Q: The target is a DUF1990 domain-containing protein, or possibly one domain of it. Where does the 72-residue minibinder sit?

Target: MSAAASDEGRAAARPGLTYPEVGATRAGPLPAGYRHLHVRHRLGPGDVGAVGRALLTWRVHAAARVLVDADAPVADVGVDVRTRLGVGPLRLVVPCRVVWAETGERVVGFGYGSLPGHPFVGEESFRVERDDDGVLWFVVDAFSRPAWAWLVPLAWVVPVVQHAYLRLLAHGARRLARAG

Starting binder: KKKKLRLRIKVKGKNGPSIKELLKVLFVARGHILLFLMSDDEDEEEEIEIVFYDEDGDEYEFEFDVDIDIDD

This is the structural model for those sequences.
Amino acid sequence: MSAAASDEGRAAARPGLTYPEVGATRAGPLPAGYRHLHVRHRLGPGDVGAVGRALLTWRVHAAARVLVDADAPVADVGVDVRTRLGVGPLRLVVPCRVVWAETGERVVGFGYGSLPGHPFVGEESFRVERDDDGVLWFVVDAFSRPAWAWLVPLAWVVPVVQHAYLRLLAHGARRLARAG
Amino acid sequence: KKKKLRLRIKVKGKNGPSIKELLKVLFVARGHILLFLMSDDEDEEEEIEIVFYDEDGDEYEFEFDVDIDIDD
């Protein structure tokens, strides 16, 4: 008897991540051969636990009005998430999978990596960090390269769009960090 | 009311930044400045630190600082 045989007719195997350096945004140096990004946005004084929980439960994305269709309410390892990028009739659904998540006293964050269908190959992480002065920062580390040849001529635009997207998330996080 | 932007951009790499990388930095900085200018009253002061990695390594480091204060 095989449980694998009973599953064949119901669910297709989940696609794997499109890159081998899984988790590199957590602890390692970002891999060669990709465009790298490191950005920090000041959020101001606040509770790293509260903002971090909002990050892990997609509320930072919601506060930024970034549409996310996640398979679970919490960004745990293995959770697939589809982010809708674009405006109006220009919509792009970018499929990702959470590859790491952590909660600490001064840092809360997670990273997700690209799945097939994503226009880019790579990984992106989000952290809320508290510095020694009690100030929170929204920290993003990412590595990426185009998945499709026709995107190569557009590669000069990608950093601008990515930075605009990250600024929206940082504004969402900043609103959540304000304690009043 | 007043808005302030403090944008700090570092470019790191093994060789000096190429013209392509410098244009990308300028384009990203322009984007942040435009978004800051279009921002409404949610933020008192924005402070952003960005690091671009031209290649793996840090044989050189080049820094751009942008400070903008706006009175309404």

A: The site spans target strands and helices. The binder's second strand pairs with the target strand around His38 to Arg42, while its first helix lies against a helical surface that includes the target's Val160, His163 and Arg167. Every structure and effect described here is a computed prediction, with no binding measurements behind it.

Q: In the binder's second strand, Ile48 rests against the target's His41. What does I48R do?

A: It is predicted to diminish binding sharply, so the starting design remains the current lead. The mutant cannot be placed reliably on the target. A long, positive side chain probably fits poorly beside His41, in an area already rich in arginine.

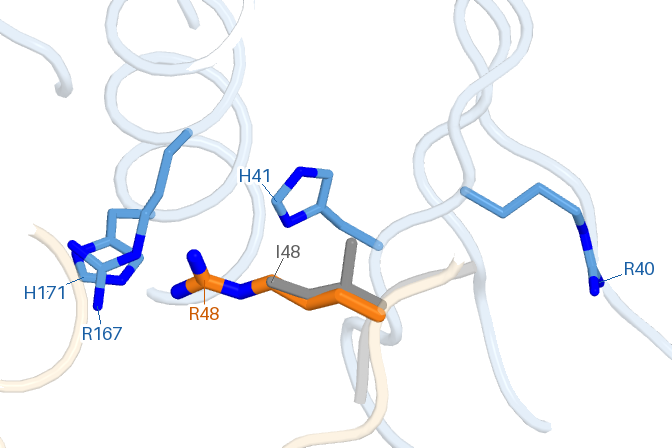
I48R laid onto the earlier pose, with the old side chain gray, the new one orange, and target residues Arg40, His41, Arg167 and His171 blue. Dashes in these pictures mark polar contacts in a single prediction; the text follows the consensus of the predictions, so the two can differ.

Q: Leu23, in the binder's first helix, has no lasting contact with the target. What about L23K?

A: The predicted effect is positive, and this mutant becomes the current lead. Lys23 makes no consistent contact either, so the interface does not explain the gain. Lysine may simply suit an exposed position better.

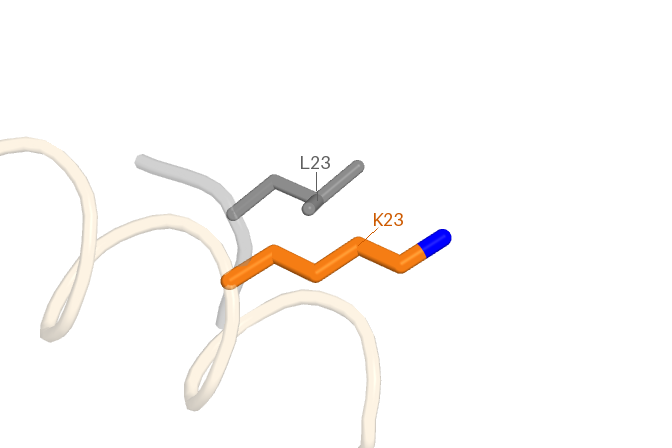
L23K, with no target residue near enough to draw.

Q: Next is E47K/E49F/I50P. The binder's Glu47 and Glu49 form backbone hydrogen bonds and salt bridges with the target's Arg42 and Arg40, respectively, and both touch Trp137. Its Ile50 meets the target's Val39 and His163. What happens?

A: The predicted effect is strongly negative, and the changes are dropped. No dependable pose emerges. Both acidic partners for the arginines are gone, and proline tends to distort strands, but no single change can be blamed.

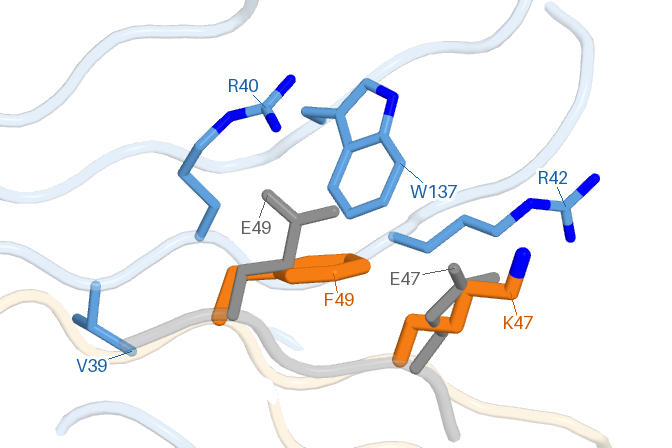
E47K and E49F laid onto the earlier pose, with target residues Val39, Arg40, Arg42 and Trp137.

Q: The binder's Glu45, early in that strand, has a backbone hydrogen bond to the target's Arg174. How does E45W fare?

A: Predicted binding is about the same, so Glu45 stays. Trp45 leans on the target's Arg42, while the binder's Glu44 picks up a salt bridge with Arg174. The new contacts may offset the lost one.

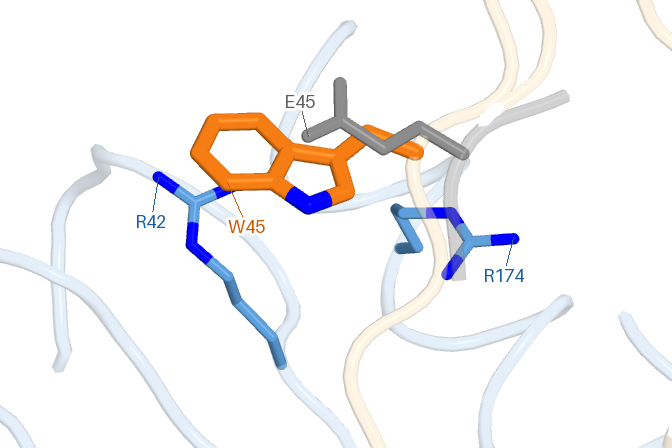
E45W with target residues Arg42 and Arg174.

Q: In the binder's first helix, Phe27 lies against the target's Trp156 and Val160. What comes of F27V?

A: The predicted effect is neutral, and the change is not kept. Val27 only grazes Val160, which suggests that the aromatic ring's contacts bring little net benefit.

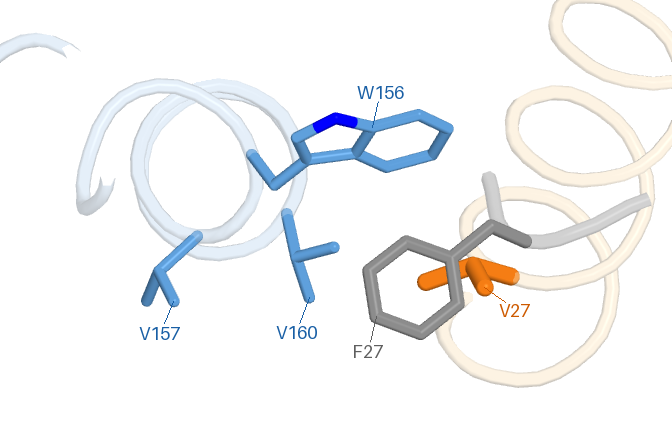
F27V with target residues Trp156, Val157 and Val160.

Q: Leu34, in the same binder helix, makes no regular contact with the target. And L34F?

A: It is predicted to diminish binding, so Leu34 stays. Phe34 does not engage the target either, leaving the loss unexplained by contacts. The larger ring might disturb the binder's own packing.

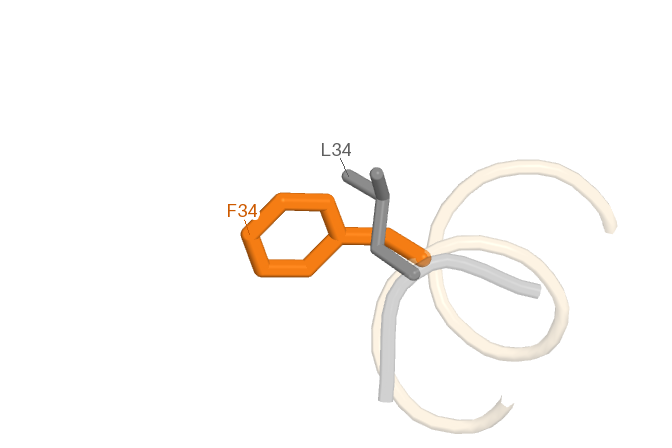
L34F, with no target residue within drawing range.

Q: What if the binder's Ile48, against the target's His41, takes a negative charge through I48E?

A: The predicted effect is heavily negative, and the current lead stands. Glu48 still touches His41 and adds a hydrogen bond to it, while the binder's Val28 gains contact with the target's Pro159. Since both charges fare badly here, the likely problem is the cost of partly burying a charged group.

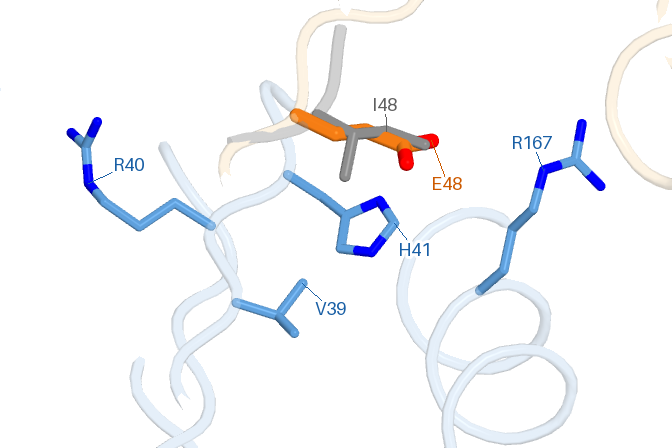
I48E with target residues Val39, Arg40, His41 and Arg167.

Q: In the current lead, loop residue Glu44 has a salt bridge with the target's Arg167 and a hydrogen bond to His171. What does E44A do?

A: It leaves predicted binding essentially unchanged and is not adopted. Ala44 has no stable target contact. Polar contacts from an exposed loop may be worth little, because water competes for them.

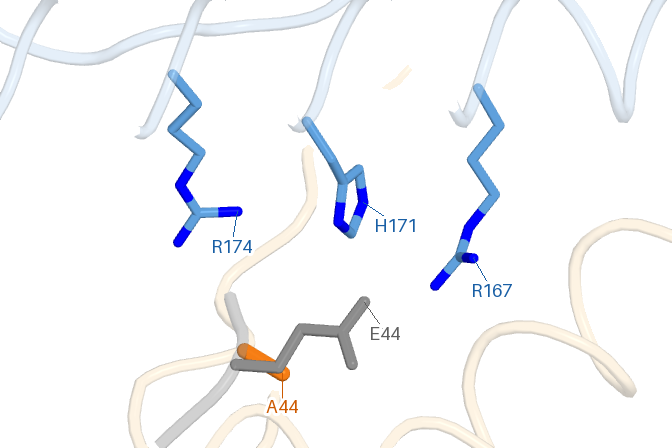
E44A with target residues Arg167, His171 and Arg174.

Q: Back at the binder's Phe27, which touches the target's Trp156 and Val160, how does F27L compare?

A: It is predicted to boost binding and joins L23K in the current lead. Leu27 keeps only the Trp156 contact, so added contacts are not the reason. Leucine favors helices more than phenylalanine or valine does, which could explain why it helps where valine is neutral.

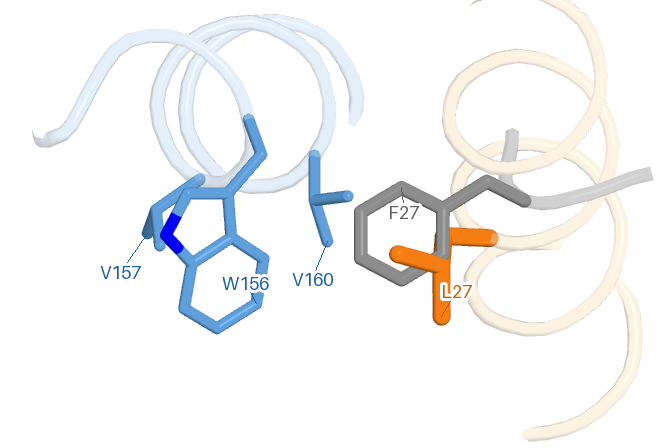
F27L with target residues Trp156, Val157 and Val160.

Q: Now V28T/E44K/E46R. The binder's Val28 touches the target's Pro159 and His163, its Glu44 now pairs with Arg178, and its Glu46 has a salt bridge with Arg167 and a hydrogen bond to His171. What is the result?

A: Together the changes are predicted to diminish binding greatly, and they are discarded. The mutant's placement is too uncertain to assign contacts. Two charge reversals facing arginines plausibly cause repulsion, though the polar threonine may also contribute.

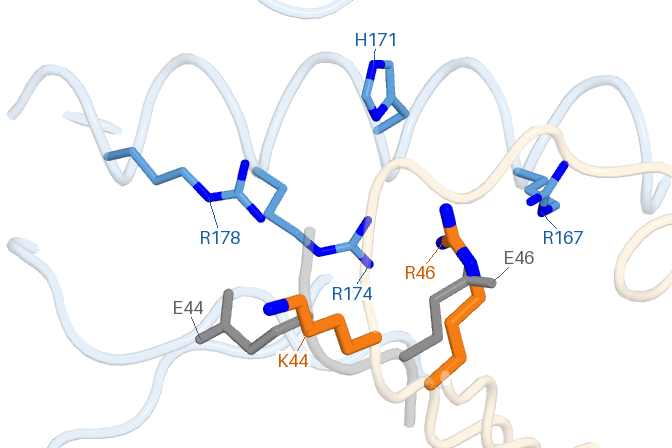
E46R and E44K with target residues Arg167, His171, Arg174 and Arg178.

Q: E21V/L26R/H32L falls in the binder's first helix. Glu21 and Leu26 lack persistent target contacts, while His32 touches and hydrogen-bonds to the target's His163. How does it do?

A: The predicted effect is positive, and all three changes enter the current lead. Leu32 nestles against the target's His163 and Arg167, while Val21 and Arg26 stay off the interface. Nonpolar packing may suit this spot better than a hydrogen bond, but no mutant isolates H32L.

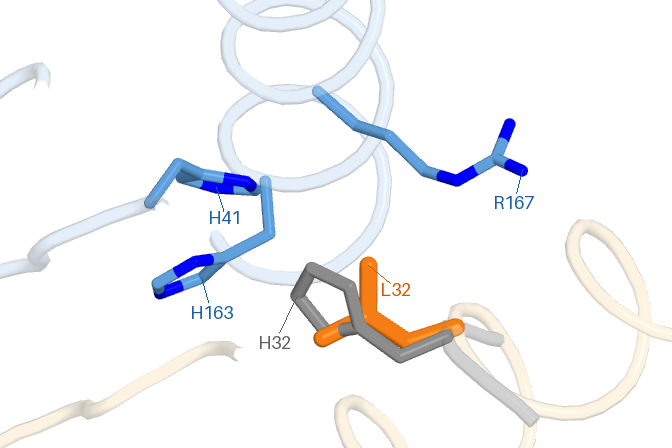
H32L with target residues His41, His163 and Arg167.

Q: What about E46L/E47H/V51L? Along the binder's strand, Glu46 engages the target's Arg167 and His171, Glu47 its Arg42 and Trp137, and Val51 pairs backbones with its His38.

A: Predicted binding holds about level, and the current lead is retained. The pose shifts, however. The binder's His47 now pairs with Arg40 and its Leu51 with His36, two residues along the target strand, and its Leu46 meets His41 and His163. The binder's Val28 loses its contacts, but its Leu32 gains the target's Val160, Leu35 gains His163 and Glu44 bonds to His41, perhaps compensating.

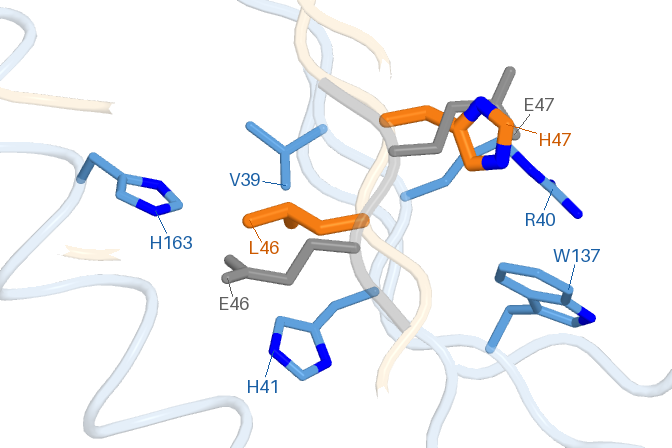
E47H and E46L, with the old binder laid onto the new pose, beside target residues Val39, Arg40, His41, Trp137 and His163.

Q: And E46V alone, replacing the binder glutamate that bonds to the target's Arg167 and His171?

A: The predicted effect is roughly neutral, so Glu46 stays. The binder adopts a different pose, with Val46 against the target's His41. Glutamate here may help select the pose more than it adds to predicted affinity.

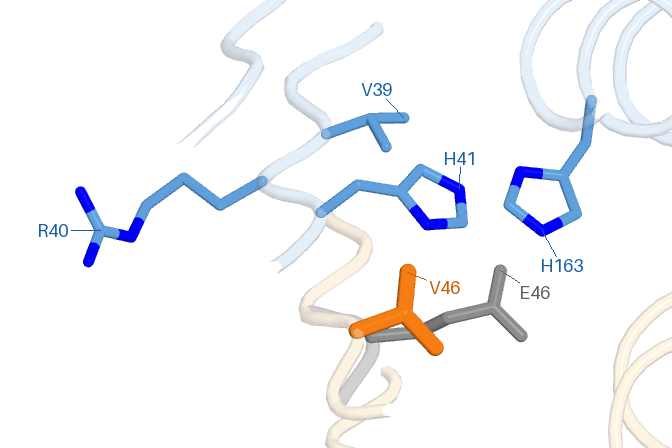
E46V, with the old binder laid onto the new pose, beside target residues Val39, Arg40, His41 and His163.

Q: The binder's helical Val28 sits among the target's Pro159, Val160 and His163. What follows from V28R?

A: It is predicted to diminish binding severely and is set aside. The binder sits differently, with Arg28 against the target's Trp156. The largely nonpolar patch that holds valine probably cannot accommodate a long, charged side chain.

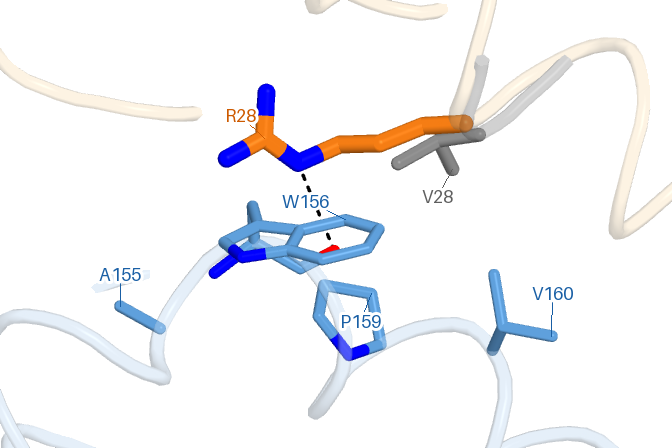
V28R, with the old binder laid onto the new pose, beside target residues Ala155, Trp156, Pro159 and Val160.

Q: Further along that binder helix, Leu35 contacts the target's Ala164 and Arg167. What does L35I do?

A: The predicted effect is negative, so Leu35 remains. Ile35 keeps both partners, and the binder's Leu27 gains contacts with the target's Trp156 and Val160. However, the binder's Leu32 loses Arg167 and its Glu44 loses a salt bridge with Arg174. Isoleucine branches close to the backbone, which may alter how the helix settles.

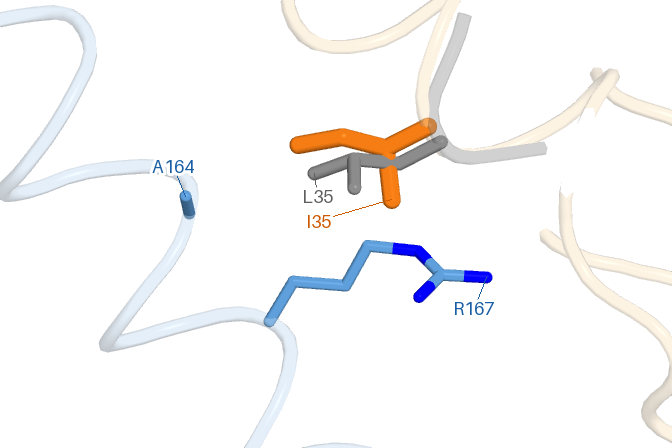
L35I with target residues Ala164 and Arg167.

Q: Which design comes out best overall?

A: The one carrying E21V/L23K/L26R/F27L/H32L. Together these changes are predicted to boost binding greatly over the start, and the interface is modelled with confidence, although Leu32 is the only changed residue in steady contact with the target.

Final binder: KKKKLRLRIKVKGKNGPSIKVLKKVRLVARGLILLFLMSDDEDEEEEIEIVFYDEDGDEYEFEFDVDIDIDD

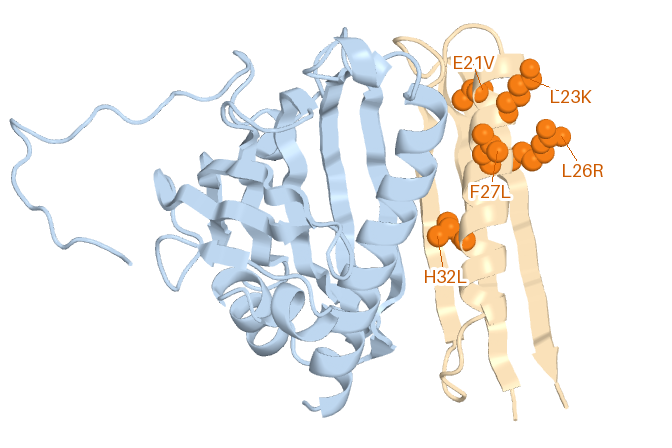
The final complex, with the target pale blue, the binder pale orange and the side chains that differ from the start as orange spheres.

Q: So what does this target want from a binder?

A: The predictions favor a strand that pairs with the target's His38, Arg40 and Arg42. On the binder, acidic Glu47 and Glu49 face those arginines, nonpolar Ile48 and Ile50 meet the target's His41 and Val39, and Val51 and Tyr53 extend the contact. Of these, only Ile48 is probed alone. Binder positions 44 to 46 tolerate the individual uncharged replacements tried, though the pose can move.

On the binder's helix, the predictions favor compact, nonpolar Val28 and leucines at 27, 32 and 35, with the evidence for Leu32 coming from a combined change. Away from the interface, they prefer lysine to leucine at 23 and leucine to phenylalanine at 34. They disfavor either charge at 48, arginine at 28, isoleucine at 35, and the combinations that turn acidic residues into lysine or arginine opposite the target's arginines, one of which also puts proline in the pairing strand.